Nanobody design against a Knr4/Smi1-like protein

A surface that mixes charged side chains with exposed rings and loop backbone is chemically demanding: a binder must cover the nonpolar parts while giving buried polar groups partners to replace water. Here that surface belonged to a Knr4/Smi1-like domain-containing protein from Bacillota.

Target sequence: MSKIVTWKNSNGKLLGNEIVDAEKQLNVKFPQDYIEVVSENDGGYPHPNKFKFNDKEEVFNNLISFKEDDYSNIFEVLEDVFDRIVKGVIPIAEDPFGNLICFDFRDKKVPNVIFWNHEVADKDSEKSILFICETFTELLNMLY

Starting nanobody sequence: EVQLVESGGGLVQAGGSLRLSCVASGIIKKYGPMAWYRQPPGNERDWVATIHYGPEYYADSVKGRFTVSRDNAKNTLYLQMNSLEPEDTATYYCWDRSSSIWGQGTLVTVSS

A model of the two together, with the target as the first chain:
Amino acid sequence: MSKIVTWKNSNGKLLGNEIVDAEKQLNVKFPQDYIEVVSENDGGYPHPNKFKFNDKEEVFNNLISFKEDDYSNIFEVLEDVFDRIVKGVIPIAEDPFGNLICFDFRDKKVPNVIFWNHEVADKDSEKSILFICETFTELLNMLY
Amino acid sequence: EVQLVESGGGLVQAGGSLRLSCVASGIIKKYGPMAWYRQPPGNERDWVATIHYGPEYYADSVKGRFTVSRDNAKNTLYLQMNSLEPEDTATYYCWDRSSSIWGQGTLVTVSS
């Protein structure tokens, strides 16, 4: 069971095929635990929203949206970062600093959760990726 | 080519206020995330505030004193800084995610 997270300022419930269409276009299958959350809270801001990894405090600012009219939807985010992000790494959330929380689908069908550091990626894309945890639910349980 | 130009910095006494502006020239993505950072003398660059298409976020050290806003018609990002403290002394930079461009910075000096 996940920790209780309150989602604010979301686009609400996804009513169409937005996630399925994104899966086709990106050639991935998103984990069900993520789908259940994002389908009800598209683009939402969690409370609590802080987590620790690598002895640092980080921020889960908001889910990345699947709605075309959200200016930070998944395809707009990918367009912003495509030249600095490794193939198979798919953004799912962002922090306030320009970094991303992503699913890492490289060589696996069930992704783990990683942190993508935008300042490191400007200089060395291989070092921009740091492991956070195994699942989206595990990430939500880390929030405080 | 996109450029970000900050202005409004200067010398101000503690307790005072300044309003910084960041004007984008060139084509930037409408309503994309933009942020303010600052670099105190001899220190690393620190995040200050971010504006998305709606919510605003602030570093704990500036919360309640600083307000980020934007005017998309003028391609301008603002930072209203109130109740300034000497620890706010820094070069302030504007950043645009869609272009990954930083401004040149504007110096704010807060004297006691």

All structures and outcomes described here were predicted, and none was measured. Numbering runs sequentially along each chain. Each trial mutated the parent sequence, meaning the best nanobody up to that point.

In trial 1, the predicted effect of Pro33→Phe in CDR1 was much stronger binding. The starting nanobody could not be placed reliably, whereas the new ring lay against target Pro96, Phe97 and Gly98, probably providing a nonpolar anchor. Phe33 was carried forward.

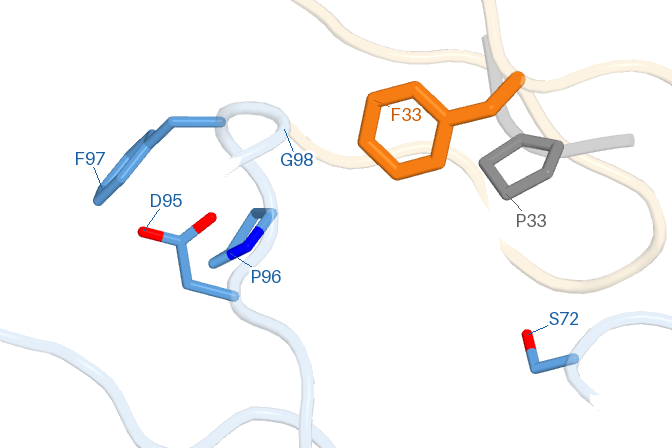
Pro33→Phe beside target Pro96, Phe97 and Gly98, with the old side chain gray, the new orange and the target blue. These views use one predicted model apiece and draw its polar contacts as dashes; the discussion ignores those that don't recur across predictions.

For the trial 2 variant, Phe33→Tyr, Tyr53→Phe and Ser100→Gly, predicted affinity declined. Tyr33 hydrogen-bonded to the backbone of target Asp95, Pro96 and Gly98 but packed only against Gly98. In CDR2, Phe53 still met target Tyr71, while Gly100 in CDR3 lost serine's hydrogen bonds to target Arg84 and Asp122.

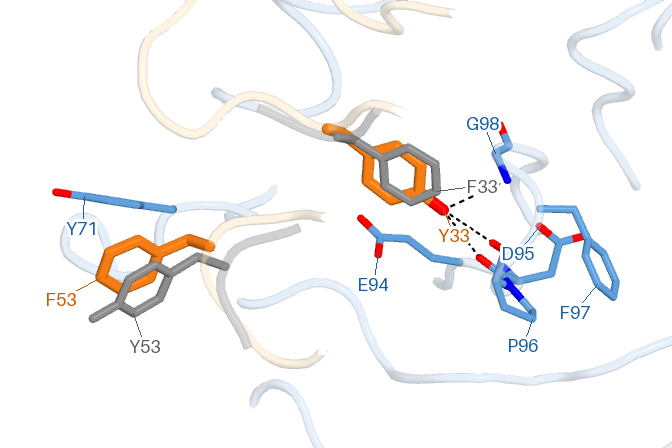
Phe33→Tyr and Tyr53→Phe with target Tyr71, Pro96 and Gly98.

In trial 3, the form with Tyr53→Phe and Ser100→His was predicted to perform worse than the parent sequence. Both positions kept their packing, but histidine lacked the hydrogen bonds to target Arg84 and Asp122, a plausible cost. Binder Tyr57 also lost its bond to target Tyr45.

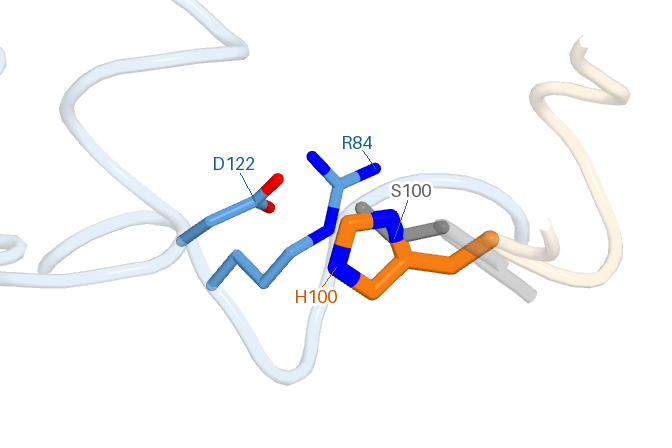
Ser100→His beside target Arg84 and Asp122.

Modelled binding after Phe33→Trp, Tyr53→Asp and Ser100→Val in trial 4 was greatly reduced. The replaced residues had engaged the target's Pro96 loop, Tyr71 and Arg84. No reliable complex emerged, leaving the cause unresolved.

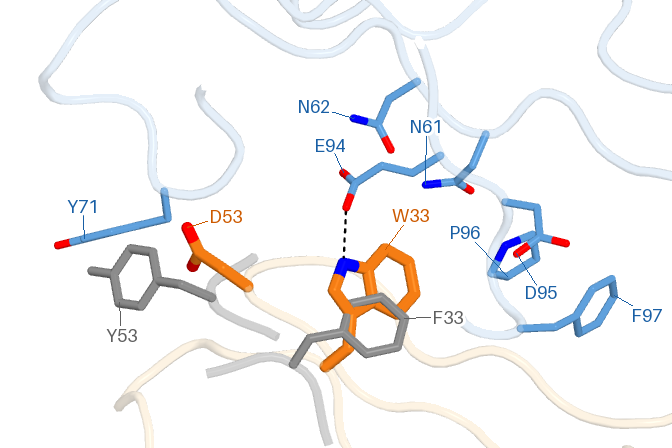
Phe33→Trp and Tyr53→Asp with target Tyr71, Pro96 and Phe97.

The expected effect of Ser100→Arg in trial 5 was much weaker binding. Arginine formed salt bridges with target Asp83 and Asp122 but brought positive charge close to target Arg84. Repulsion may have outweighed those gains, together with lost framework links from binder Tyr37 and Arg45 to target His118 and Glu119.

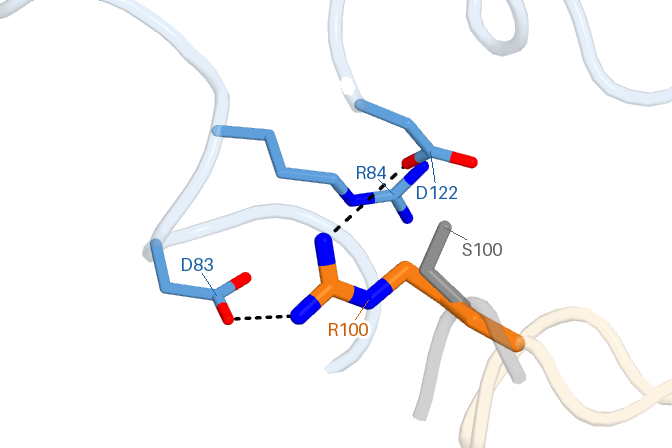
Ser100→Arg among target Asp83, Arg84 and Asp122.

For the Phe33→Leu variant in trial 6, computed affinity declined sharply. Leucine reached target Gly98 but no longer covered Pro96 or Phe97, suggesting that hydrophobicity alone could not replace a flat ring.

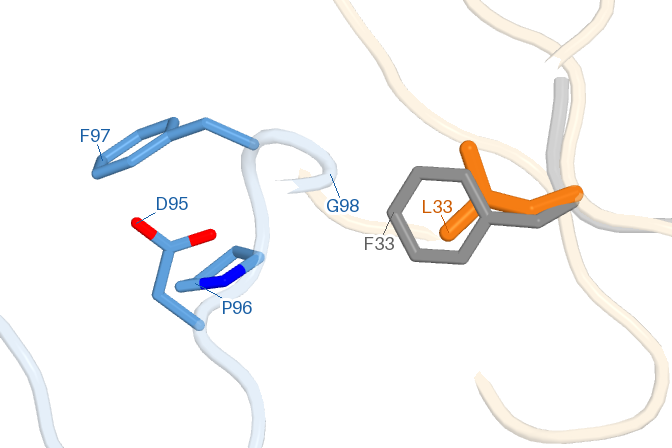
Phe33→Leu beside target Pro96, Phe97 and Gly98.

In trial 7, the form with Tyr53→Trp, Tyr57→Phe and Arg97→Ser was predicted to perform far worse than the parent sequence. Its placement was uncertain. Besides enlarging the ring beside target Tyr71, it removed the CDR2 hydroxyl that had bonded to target Tyr45 and Asn61, and the CDR3 charge paired with target Asp80 and Glu94.

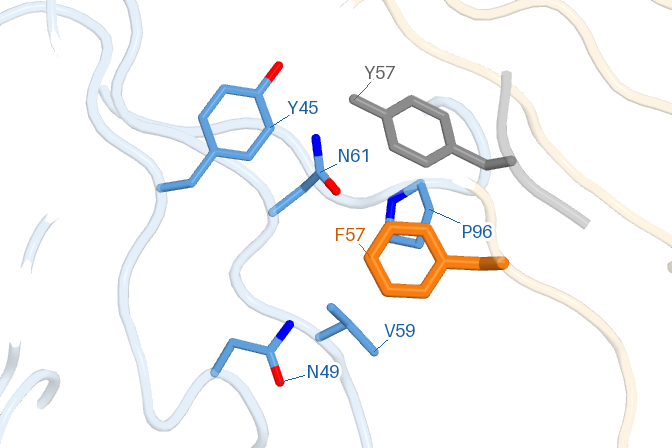
Tyr57→Phe near target Tyr45, Asn61 and Pro96.

Predicted binding after His52→Arg, Pro55→Glu and Ser98→Ala in trial 8 was improved, tentatively. In CDR2, His52 and Pro55 had only grazed the target. Arg52 now formed a salt bridge with target Glu94 and hydrogen bonds to Tyr45 and Asn62, and binder Glu55 also bonded to that tyrosine. These gains may have outweighed Ala98's looser contact with target Asp80. All three mutations were kept.

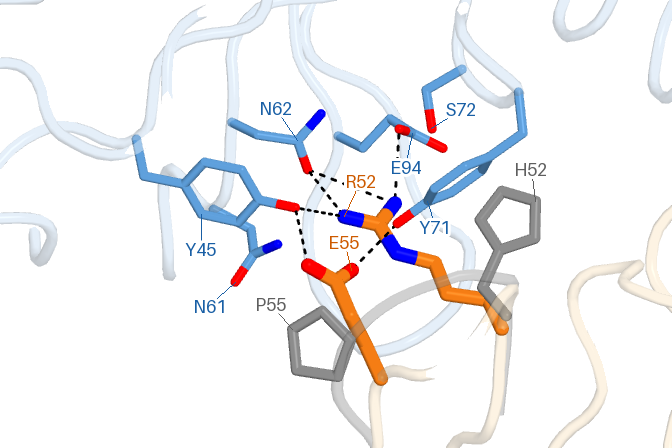
His52→Arg and Pro55→Glu with target Tyr45, Asn62 and Glu94.

In trial 9, the computed effect of Arg97→Tyr was much weaker binding. Tyrosine still rested against target Asp80 and kept the backbone hydrogen bond to target Arg84, but the salt bridges to Asp80 and Glu94 vanished. This acidic pair apparently needed a positive partner.

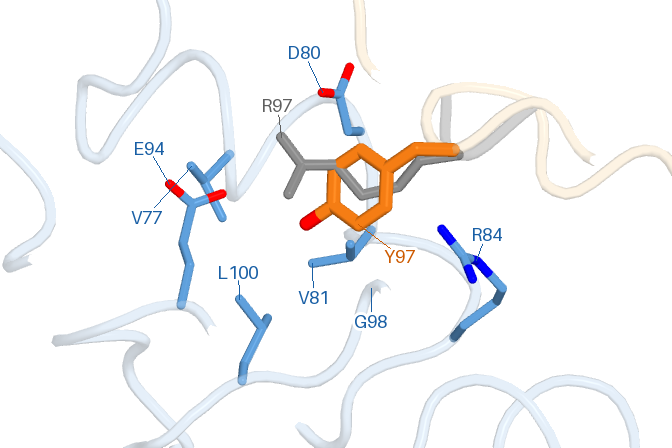
Arg97→Tyr among target Asp80, Arg84 and Glu94.

For the trial 10 variant, Arg52→Ala, Glu55→Tyr and Trp95→Asn, predicted affinity fell steeply. No dependable pose remained. The mutations replaced the polar CDR2 partners of target Tyr45, Asn62 and Glu94, along with the CDR3 ring that had covered target Gly98 and His118, so their effects could not be separated.

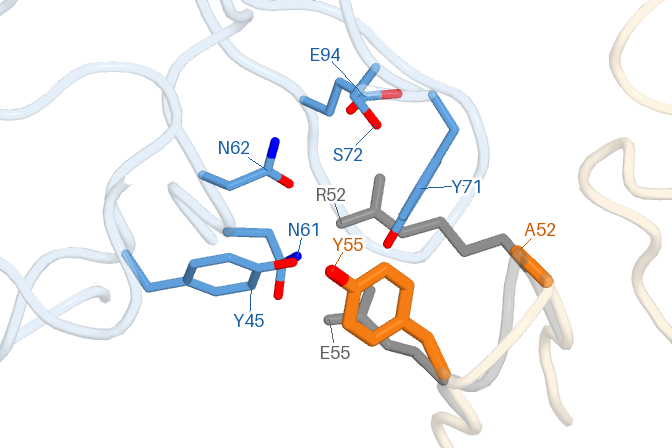
Arg52→Ala and Glu55→Tyr laid onto the parent sequence's pose, near target Tyr45, Asn62 and Glu94.

In trial 11, the form with Tyr53→Gly and Ser100→Asp was predicted to perform better than the parent sequence. Aspartate exchanged serine's hydrogen bonds for a salt bridge with target Arg84, despite the like charge of nearby Asp122. Gly53 largely released target Tyr71. Elsewhere, binder Lys29 paired with target Glu79 and binder Trp47 bonded to the target's Pro96 backbone, while binder Arg52 and Glu55 lost their hydrogen bonds. Charge pairing, resettling or both could explain the gain. Both mutations were kept.

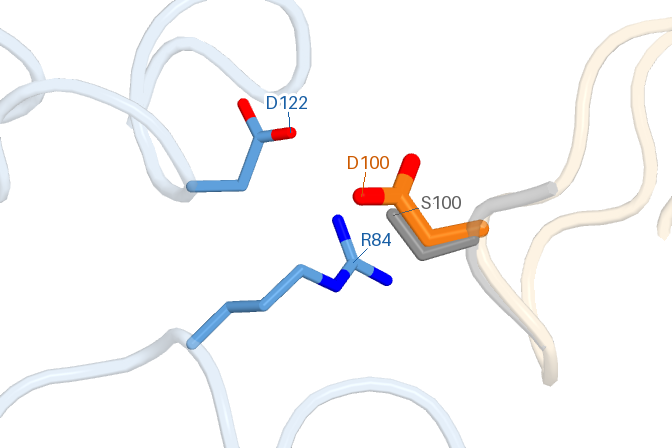
Ser100→Asp beside target Arg84 and Asp122.

Computed binding after Phe33→Tyr and Glu55→Val in trial 12 was reduced, tentatively. Position 55 only brushed target Tyr45 either way. Tyr33 again traded packing against target Pro96 and Phe97 for hydrogen bonds to the loop backbone, which perhaps did not repay the lost contact and the cost of stripping water from a hydroxyl.

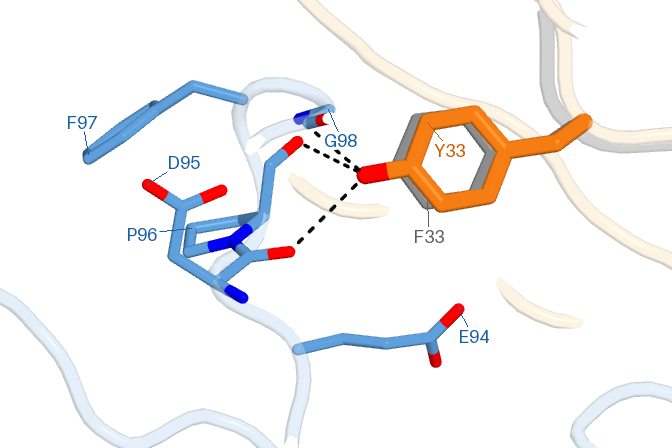
Phe33→Tyr with target Asp95, Pro96, Phe97 and Gly98.

The predicted effect of Tyr31→Ala and Phe33→Leu in trial 13 was much weaker binding. Ala31 in CDR1 maintained contact with target Tyr71, but Leu33 almost left the target's Pro96 loop. Given trial 6, leucine could account for much of the loss.

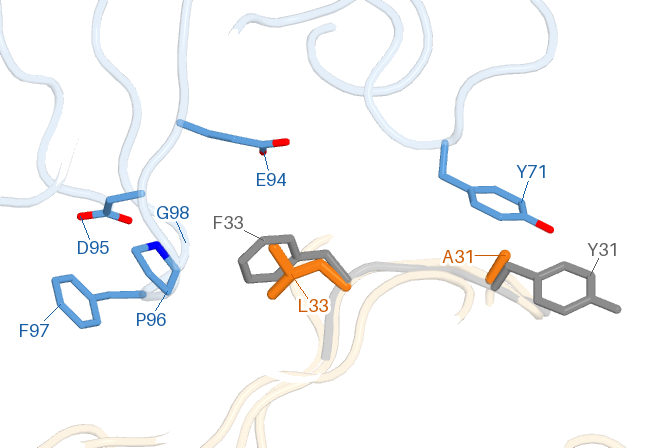
Tyr31→Ala and Phe33→Leu with target Tyr71, Pro96 and Gly98.

For the trial 14 variant, Tyr31→Leu and Asp100→Val, modelled affinity declined sharply. Leu31 lost the contact with target Tyr71, and Val100 lay against target Arg84 without pairing with its charge. Binder Lys29 also lost salt bridges to target Glu76 and Asp80. Either mutation could have contributed.

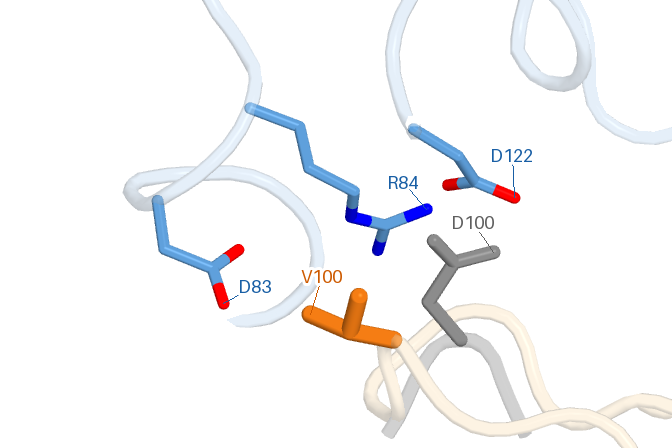
Asp100→Val near target Asp83, Arg84 and Asp122.

In trial 15, the form with Phe33→Ser, Tyr57→His and Ala98→Ser was predicted to perform far worse than the parent sequence. It had no trustworthy placement. Ser98 had been accommodated beside target Asp80 earlier, so replacing two rings that had met target Pro96 seemed the likelier cause.

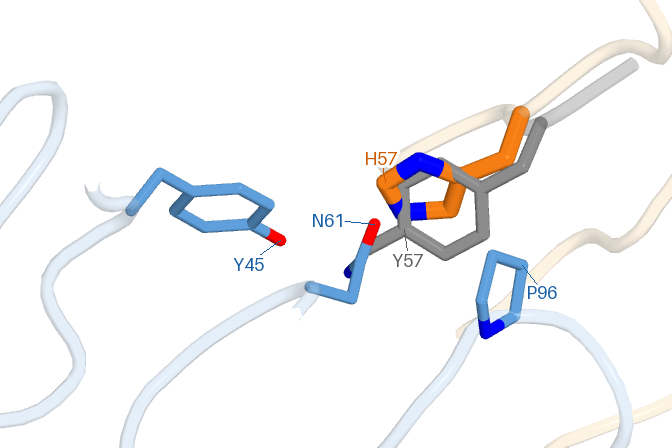
Tyr57→His beside target Tyr45, Asn61 and Pro96.

Predicted binding after Arg52→Ser in trial 16 was about unchanged, tentatively. Serine gave up the salt bridge to target Glu94 and the packing against Tyr71 and Ser72, so the contacts did not explain the tolerance. Arg52 stayed in the parent sequence but appeared dispensable there.

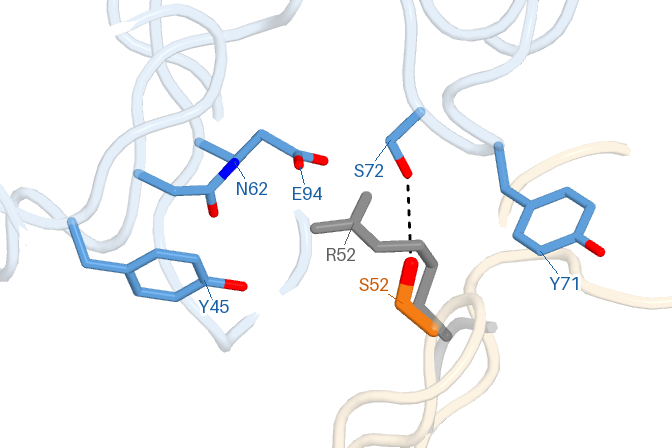
Arg52→Ser near target Tyr71, Ser72 and Glu94.

In trial 17, the expected effect of Phe33→Ile was much weaker binding. Isoleucine lost the packing across target Pro96, Phe97 and Gly98 and merely skimmed Glu94, while binder Trp47 and Tyr57 lost hydrogen bonds. Like leucine, it seemed poorly shaped for this loop.

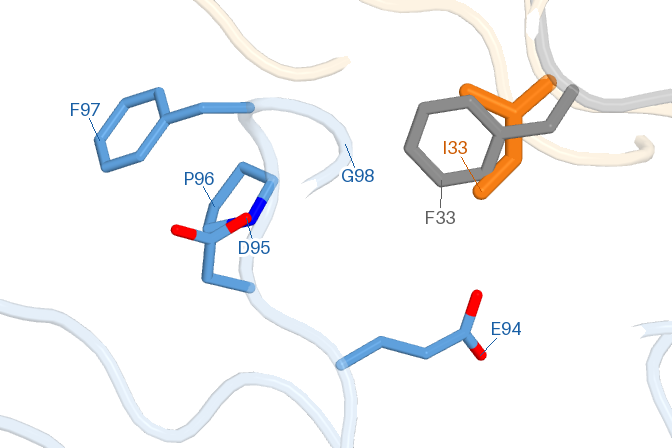
Phe33→Ile with target Glu94, Pro96, Phe97 and Gly98.

For the trial 18 variant, Thr50→Ile, Arg52→Tyr and Gly53→Ala, computed affinity dropped greatly. No reliable complex formed. Isoleucine lacked the hydroxyl of Thr50, which had bonded to the target's Pro96 backbone, and tyrosine lacked the charge to pair with target Glu94. Crowding in CDR2 was also possible.

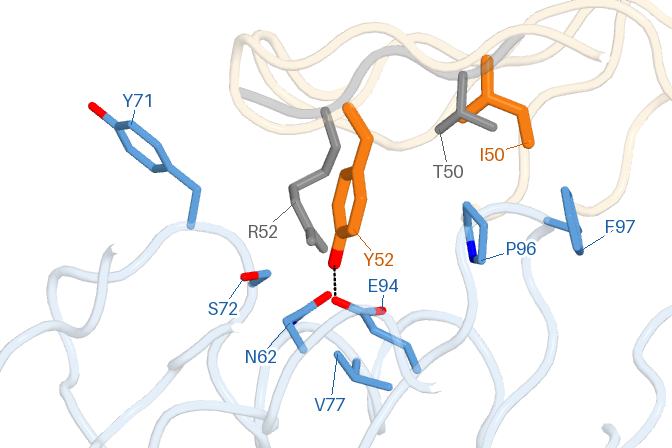
Thr50→Ile and Arg52→Tyr with target Tyr71, Glu94 and Pro96.

The best design came from trial 11 and was predicted to bind far better than the start, with a confidently modelled interface. It carried Pro33→Phe, His52→Arg, Tyr53→Gly, Pro55→Glu, Ser98→Ala and Ser100→Asp.

Final sequence: EVQLVESGGGLVQAGGSLRLSCVASGIIKKYGFMAWYRQPPGNERDWVATIRGGEEYYADSVKGRFTVSRDNAKNTLYLQMNSLEPEDTATYYCWDRASDIWGQGTLVTVSS

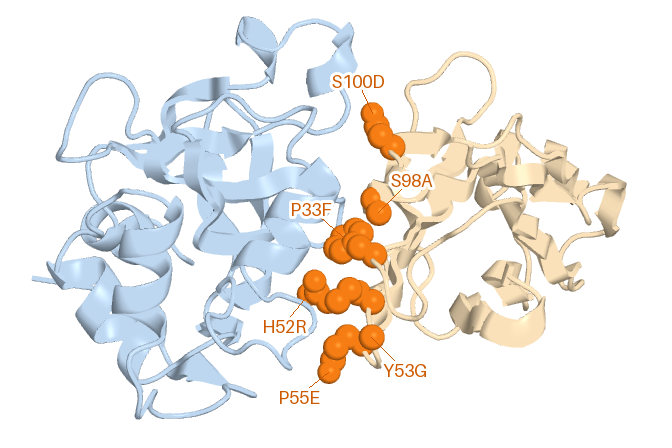
The final complex, with the target pale blue, the binder pale orange and side chains that differ from the start as orange spheres.

The predictions most clearly favored phenylalanine at binder position 33, against target Pro96, Phe97 and Gly98, and arginine at binder position 97, paired with target Asp80 and Glu94. Combined mutations gave less direct support for aspartate at position 100 facing target Arg84, alongside glycine at 53, and for retaining the binder's Thr50 and Tyr57 hydroxyls and Trp95 ring. Binder Lys29 and framework residues Tyr37, Arg45, Trp47 and Trp102 also made contacts but were never varied, while position 52 tolerated serine. The predictions disfavored branched aliphatic side chains at 33, probably tyrosine there too, loss of the positive charge at 97, and arginine at 100.